The starting design is a nanobody that sits against a bacterial ACP S-malonyltransferase, gripping mainly the last stretch of the target chain. Every structure and change in binding described here comes from computation, and none has been observed in an experiment.

Target sequence: MPKIMADHNAEGHLDALLNIWTSSAWNEVWRDASCDVESFQRLGIRHDTRDDELWRLCQQEGIILITGNRNAEGDDSLEVTIVNHRDEDSLPVLTIGDPTRLLKDRAYAARVAEQILEYVLDLENLRGVGRLYVP

Starting nanobody: QVQLQESGGGLVQAGGSLRLSCAASGSFTSILLMGWYRQAPGKQRELLASINFFGNTLYADSVKDRFTISRDNAKNTVYLQINSLKPEDTAVYYCNSLIRVTSRHQSRYWGQGTQVTVSS

Predicted structure:
Amino acid sequence: MPKIMADHNAEGHLDALLNIWTSSAWNEVWRDASCDVESFQRLGIRHDTRDDELWRLCQQEGIILITGNRNAEGDDSLEVTIVNHRDEDSLPVLTIGDPTRLLKDRAYAARVAEQILEYVLDLENLRGVGRLYVP
Amino acid sequence: QVQLQESGGGLVQAGGSLRLSCAASGSFTSILLMGWYRQAPGKQRELLASINFFGNTLYADSVKDRFTISRDNAKNTVYLQINSLKPEDTAVYYCNSLIRVTSRHQSRYWGQGTQVTVSS
Repeated sequence: MPKIMADHNAEGHLDALLNIWTSSAWNEVWRDASCDVESFQRLGIRHDTRDDELWRLCQQEGIILITGNRNAEGDDSLEVTIVNHRDEDSLPVLTIGDPTRLLKDRAYAARVAEQILEYVLDLENLRGVGRLYVP
Repeated sequence: QVQLQESGGGLVQAGGSLRLSCAASGSFTSILLMGWYRQAPGKQRELLASINFFGNTLYADSVKDRFTISRDNAKNTVYLQINSLKPEDTAVYYCNSLIRVTSRHQSRYWGQGTQVTVSS
């Protein structure tokens, strides 16, 4: 069923989101999503895997990649990869709009958690989109 | 601000056809996904059809032989041709679109709905 993974800069953010999703308030919706969580360790790949290679692997393995907002930092090699290689079957990359705020602001983290679940549950309609910001 | 405007609903005899239209207007950079939903009295809103950035379409099984989604990118408009209408197709039909408003932000927008009533 759907699979998600954080890039190397967003692993702590995904941990925070998992704490939300597995809490008693959210756990029923989380179980219904039947979402597997992947990692560099589970996939047997290097933690320093390049963006283009990671994106391609995620596409091959049916994994929705979660990233931080690299555009705010002026470096977006992942965007170049997406623009150059996506097609109508490609899974979107979900980019956390404000990664720092996610770790400090419970209401914001809940909004991110909700929107990721919304997109994961609506995945077949979102193929080909390339990148979606959460929120 | 972004607006979706539906049109084309109405009263129609069973076996008939309608063409629904939904035009997106306002300030935005691109349309990522457009689709049609419906909601009958006492039922949950359901997805009928969608068309994405590449022109790839998705249909609900209940309608895929009778409904056709298409778009006109120059007009930012999506269409739903609804054929062989049955009384159970009576519902409010809603346009929905996922729209990239700025380079780092997208939002989902809904139209106001258009009533389709199919008489037997």

Residues are numbered sequentially along each chain, not by an antibody scheme. All three of the nanobody's binding loops, or CDRs, take part. In CDR1, L32 rests against target V129 and L33 against target N125. In CDR2, S50 hydrogen-bonds to target N125 and N52 to the backbone of target R127, while F54 lies across target D87, E88 and G128, and L58 meets target E124 and N125.

In CDR3, R100 hydrogen-bonds to the backbone of target R131, and R104 leans on target A72 and Y133. Nanobody Q106 lies along target L132 and Y133, hydrogen-bonding to target Y119 and the Y133 backbone. Nanobody R108 forms salt bridges with target E118 and D122.

Each candidate makes swaps in the working design, the best nanobody so far.

## Positions 98 and 106

What happens when L98I and Q106W go into CDR3? The predicted effect is strongly negative, and the candidate cannot be placed on the target with confidence. Nanobody L98 only grazed the target, whereas Q106 hydrogen-bonded to target Y119 and the Y133 backbone. Bulky tryptophan probably cannot reproduce the glutamine's bonds, though the two swaps are not tested separately.

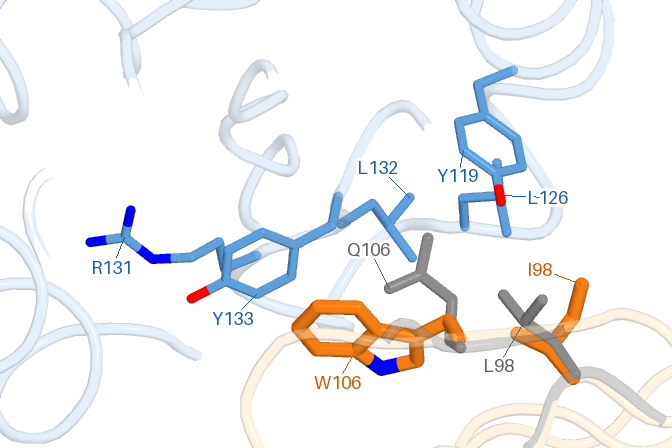
Q106W and L98I, laid onto the earlier pose near target Y119, L132 and Y133, with old side chains gray, new ones orange and target residues blue. Here and below, any dashes link polar atoms that lie close in one sampled model; some don't hold up in repeat predictions, and the text doesn't count them.

## Positions 103 and 104

How does the nanobody fare with S103G and R104K? It is a poorer predicted binder, so the starting design stays. Glycine gives up the serine's faint touch on target Y133. Lysine keeps arginine's charge and its contact with target Y133 but loses target A72, and nanobody R108 loses its salt bridge to target E118. Preserving a charge does not guarantee preserving the contacts.

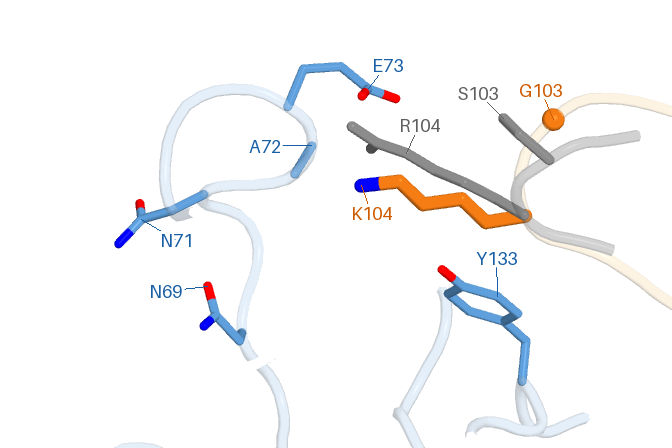
R104K and S103G beside target A72 and Y133.

## Positions 54 and 103

What do F54Y and S103D do together? Their predicted effect is positive, and both enter the working design. Tyrosine covers target D87, E88 and G128 just as phenylalanine did, and aspartate, like serine, only brushes target Y133. The contacts do not explain the gain or show which swap supplies it.

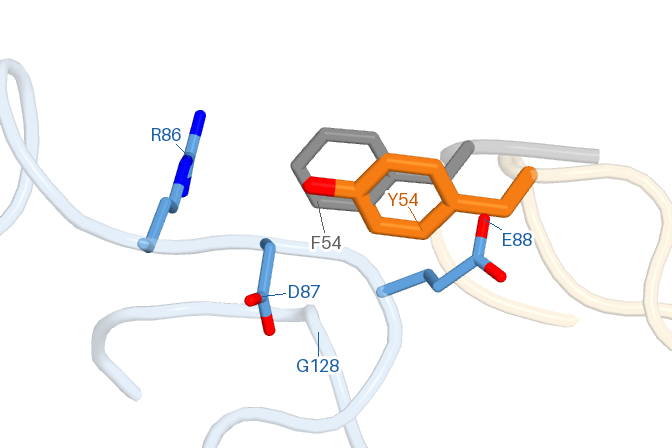
F54Y with target R86, D87, E88 and G128.

## Positions 52 and 108

Where do N52Q and R108H lead? They give a poorer predicted binder and are set aside. The longer glutamine hydrogen-bonds to the backbone of target E124 and R127, where asparagine in the working design makes little contact. Histidine, however, is shorter than arginine and mostly uncharged, and the salt bridges to target E118 and D122 disappear. That loss plausibly outweighs the new bonds.

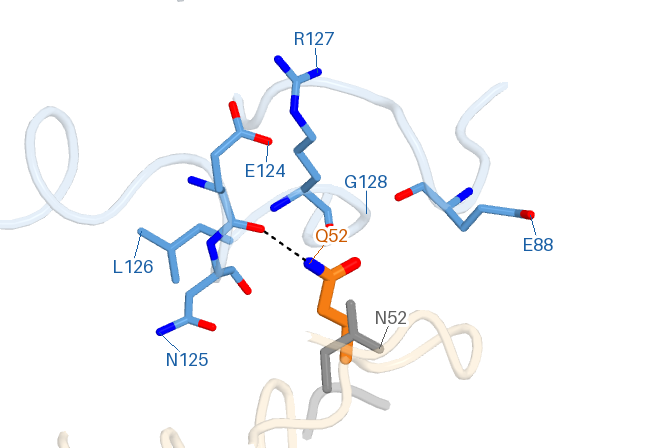
N52Q near target E124, N125 and R127.

## Positions 53 and 54

What if F53L is paired with Y54F? The predicted effect is negative, and the working design keeps Y54. Leucine reaches target V129, where nanobody F53 had no lasting contact, and the restored phenylalanine at 54 covers the same target residues as tyrosine. These contacts leave the decline unexplained.

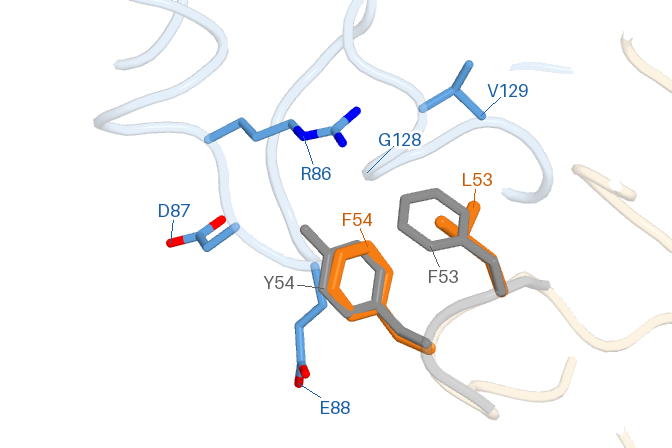
Y54F and F53L alongside target D87, E88, G128 and V129.

## Positions 32 and 54

How does the interface respond to L32N and Y54A? This candidate is a far poorer predicted binder, with no dependable placement. Nanobody L32 offered a hydrophobic partner to target V129, and Y54 spread its ring over target D87, E88 and G128. A polar asparagine and a tiny alanine probably remove both supports at once.

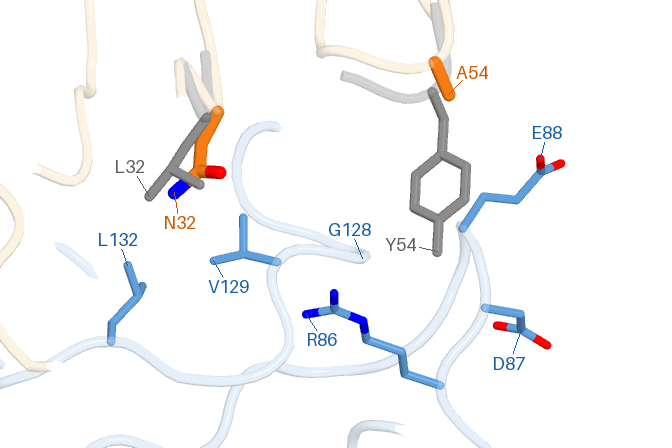
Y54A and L32N, overlaid on the earlier pose by target D87, E88, G128 and V129.

## Positions 105 and 106

What comes of H105I with Q106V? The predicted effect is sharply negative, and the candidate's position on the target is uncertain. Nanobody H105 hardly met target Y133, so there was little contact to lose there. Valine has no side-chain group to replace glutamine's hydrogen bonds. With both tryptophan and valine appearing in steep declines, the amide of nanobody Q106 looks important, although each came with another swap.

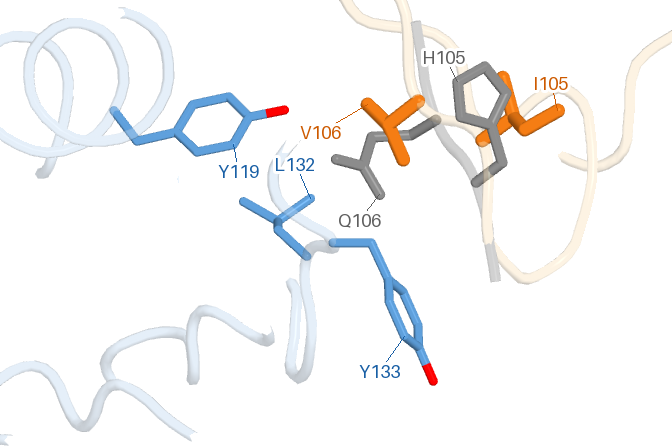
Q106V and H105I next to target Y119, L132 and Y133.

## Positions 98 and 108

Suppose the swaps are L98R and R108Y: what then? The result is a much poorer predicted binder, again without a reliable pose. Arginine brings a charge to where leucine lay close to the largely hydrophobic target residues Y119, L126 and L132. Meanwhile tyrosine removes the charge that paired with target E118 and D122. Either mismatch could be responsible.

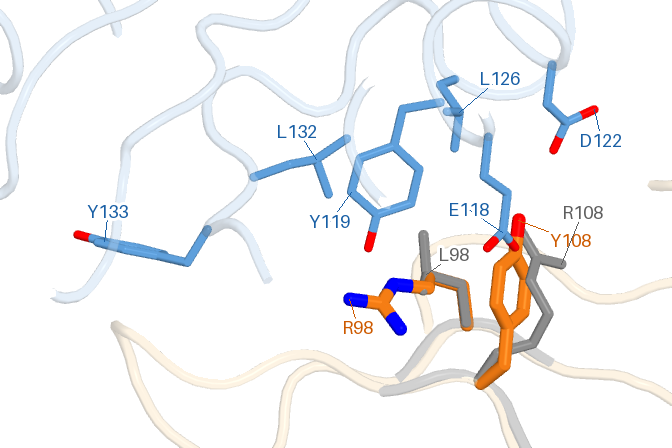
L98R and R108Y, placed on the earlier pose near target E118, Y119, D122 and L126.

## Positions 54 and 56

Which way do Y54F and N56K move the design? They make a better predicted binder, which becomes the working design. Asparagine only skimmed target E88, but the longer, positive lysine lies against it and forms a salt bridge with target D89. Phenylalanine keeps the ring's contacts and adds target R86, and nanobody R104 meets target A72 again. Since Y54F also appeared in a poorer candidate, matching the acidic loop with lysine is the likelier explanation, though it is not isolated.

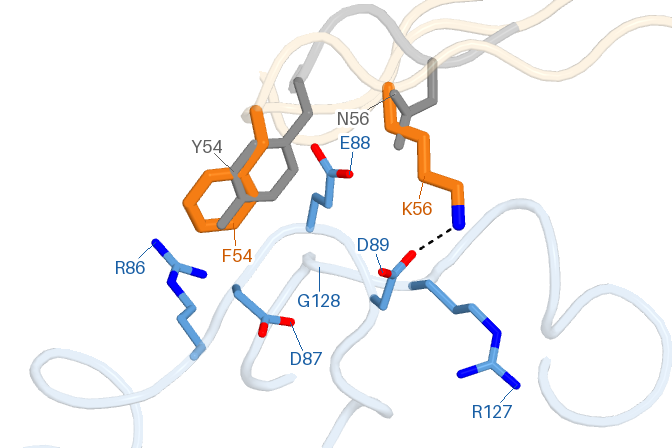
Y54F and N56K at target R86, D87, E88 and D89.

## Positions 54 and 104

What follows from F54Q and R104F? The predicted effect is negative, and neither is kept. Glutamine hydrogen-bonds to the backbone of target E88 and G128 but gives up target R86 and D87. In the working design, nanobody R104 now hydrogen-bonds to target N69, Y133 and the N71 backbone. Phenylalanine rests against target R70 and Y133 but cannot make those bonds, so either position may contribute.

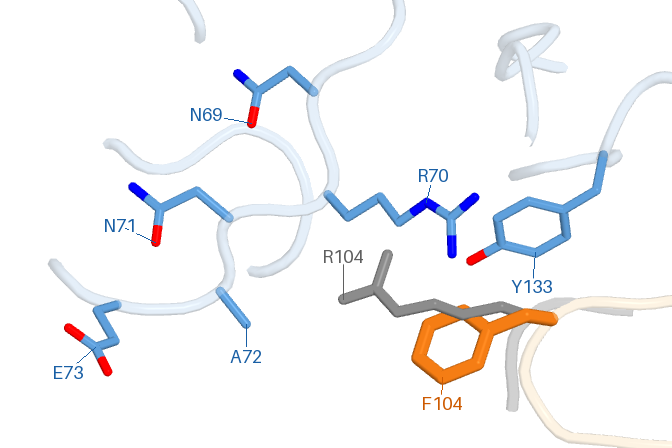
R104F among target N69, R70, N71 and Y133.

## Positions 54 and 56 again

How do F54L and K56H compare with the working design? They yield a far poorer predicted binder. Leucine still covers target D87, E88 and G128 but misses R86, and histidine loses the salt bridge to target D89. Nanobody R104 also lets go of target N69, N71 and A72. New contacts, including a salt bridge from nanobody D103 to target R70, apparently cannot compensate.

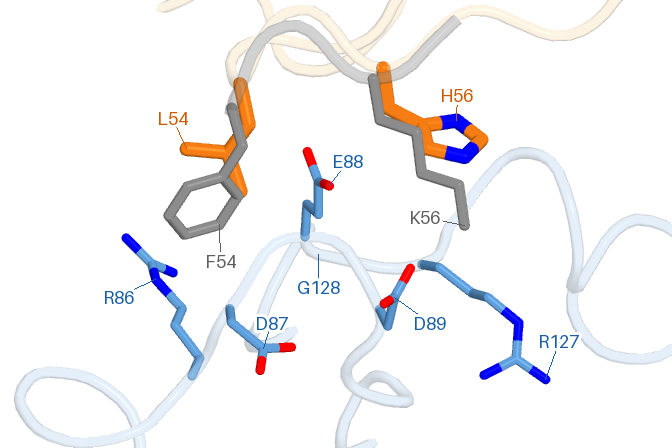
F54L and K56H facing target R86, E88, D89 and G128.

## Positions 50 and 104

What is the effect of S50G with R104S? It is predicted to be negative. Glycine has no hydroxyl to hydrogen-bond with target N125. Serine at 104 still touches target Y133 but lacks arginine's hydrogen bonds and its contact with target A72. Nanobody L33 gains contact with target L126 and V129, which seems too little to repay the lost polar interactions.

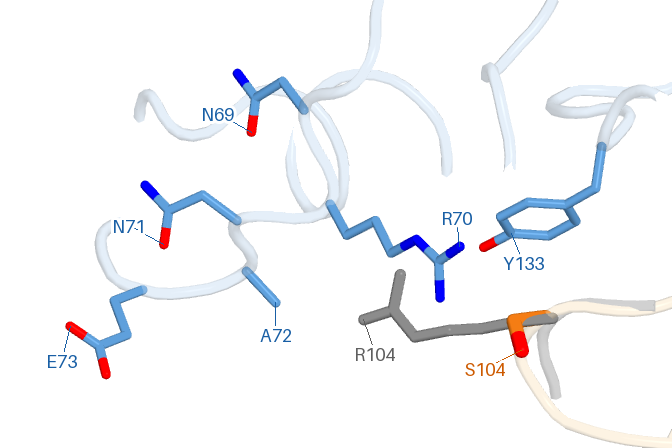
R104S with target N69, N71, A72 and Y133.

## Positions 58 and 104

How does the target receive L58Y and R104W? The candidate comes out a poorer predicted binder. Tyrosine settles against target N125, which leucine only grazed. Tryptophan, like phenylalanine before it, meets target R70 and Y133 without arginine's hydrogen bonds. Lysine, serine and both aromatics at nanobody position 104 have all accompanied declines, suggesting that arginine's combination of reach and hydrogen bonding matters.

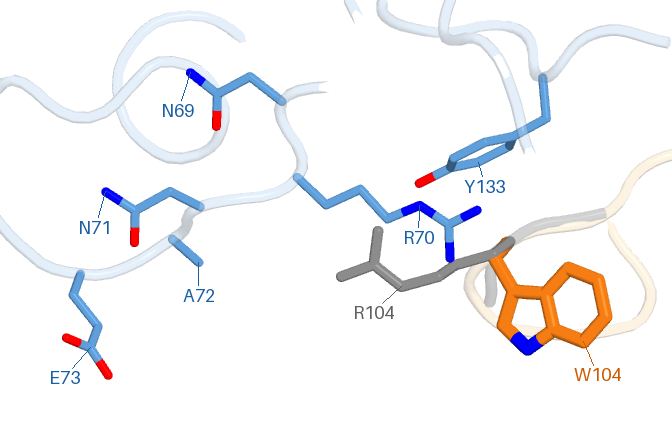
R104W beside target N69, R70 and Y133.

## Positions 53 and 100

What do F53K and R100F bring? Their predicted effect is large and negative. Lysine puts a positive charge close to target R86, a likely repulsion, and nanobody F54 and K56 both lose contacts on that target loop. Phenylalanine at 100 finds target V129 and L132 but forfeits the hydrogen bond to the backbone of target R131. The damage could come from either side of the interface.

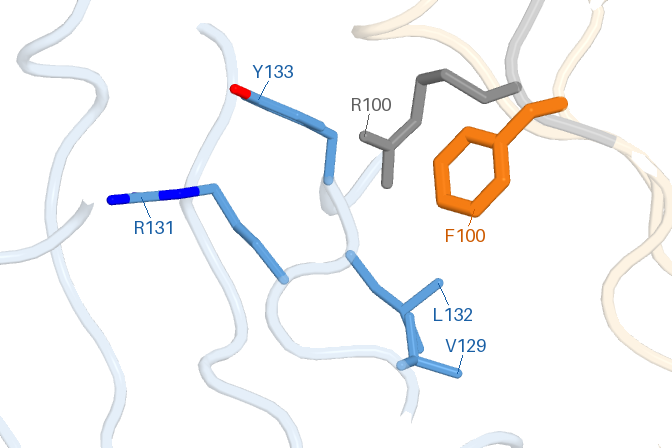
R100F near target V129, R131 and L132.

## Positions 33 and 53

Where does the design stand after L33Y and F53S? It is a better predicted binder, and both swaps carry forward. Tyrosine keeps leucine's contact with target N125 and adds a hydrogen bond to it, while serine, like the phenylalanine it replaces, scarcely meets the target. Nanobody L98 now rests against target Y119 and R108 regains target E118, though R104 loses target N71 and A72. The new hydrogen bond is a plausible contributor, but the credit cannot be divided.

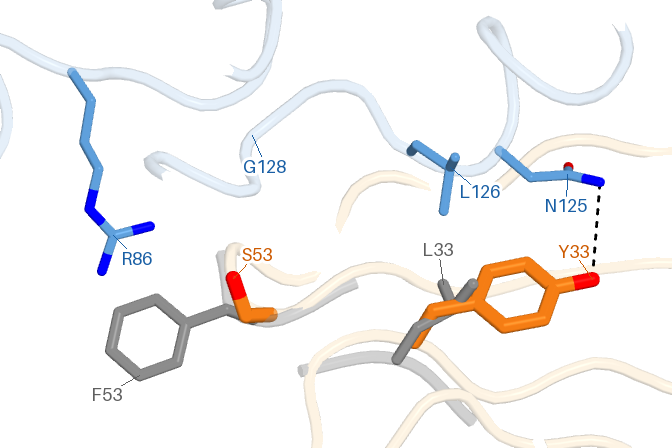
L33Y and F53S with target R86, N125 and G128.

## Positions 54 and 98

What happens with F54G and L98I? The predicted effect is negative, so the working design holds. Glycine leaves only a trace of contact with target E88, where the ring spanned target R86, D87, E88 and G128. Isoleucine draws back from target Y119, and nanobody N52 loses a hydrogen bond to the target E88 backbone. Looser packing probably accounts for the decline.

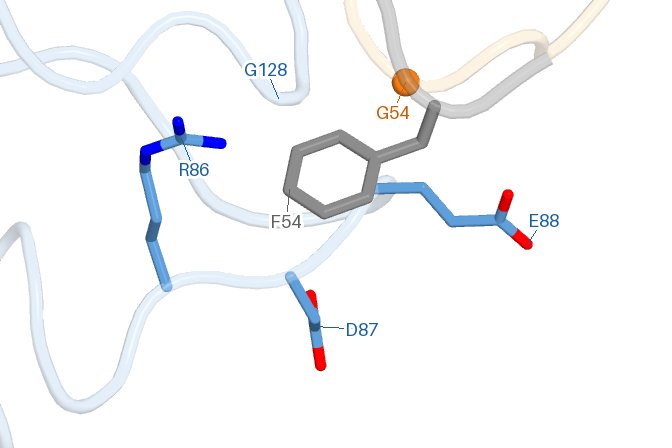
F54G opposite target R86, D87, E88 and G128.

## Positions 58 and 98

How do L58V and L98A turn out? Predicted binding is essentially unchanged, and the swaps are not adopted. The smaller side chains retreat from target E124, N125 and Y119, while nanobody Y33 gains a hydrogen bond to target D122 and contact with target L126. Those gains may offset the losses, which extend to nanobody N52 and F54.

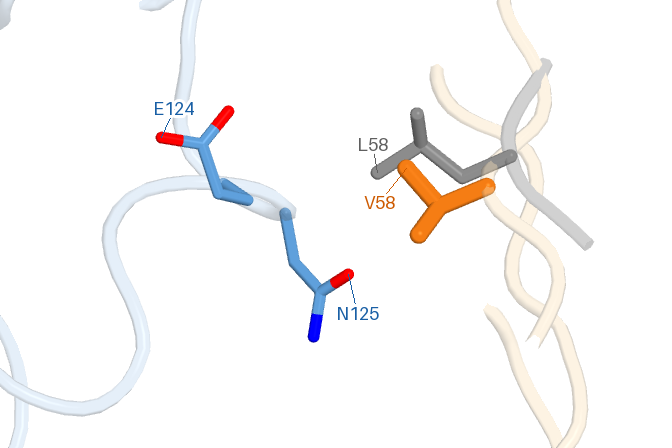
L58V next to target E124 and N125.

## What this target wants

The best design overall is the candidate that introduced L33Y and F53S, which also carries N56K and S103D. It is a far better predicted binder than the start, and its interface is modelled with confidence.

Final nanobody: QVQLQESGGGLVQAGGSLRLSCAASGSFTSILYMGWYRQAPGKQRELLASINSFGKTLYADSVKDRFTISRDNAKNTVYLQINSLKPEDTAVYYCNSLIRVTDRHQSRYWGQGTQVTVSS

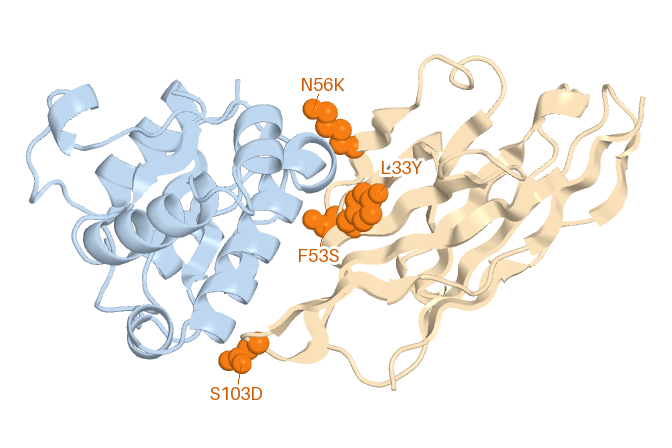
The whole final complex, with the target pale blue, the nanobody pale orange and the side chains that differ from the start as orange spheres.

Because the swaps came in pairs, the preferences at single positions are inferences. Along the target's last helix and strand, the predictions favor polar side chains in CDR3: glutamine at 106 for target Y119 and Y133, arginine at 108 for target E118 and D122, arginine at 100 for the target R131 backbone, and arginine at 104 beside target Y133.

Around target N125, they favor hydroxyl groups from nanobody Y33 and S50, with hydrophobic L32 against target V129 and N52 bonding to the nearby target backbone. At the target loop from R86 to D89, they favor an aromatic ring at nanobody position 54 and a lysine at 56. Nanobody positions 53, 58 and 98 appear to tolerate smaller residues.

The predictions disfavor trading hydrogen bonds and salt bridges for hydrophobic bulk, removing the ring at 54, and placing a positive charge beside target R86 or among target Y119, L126 and L132.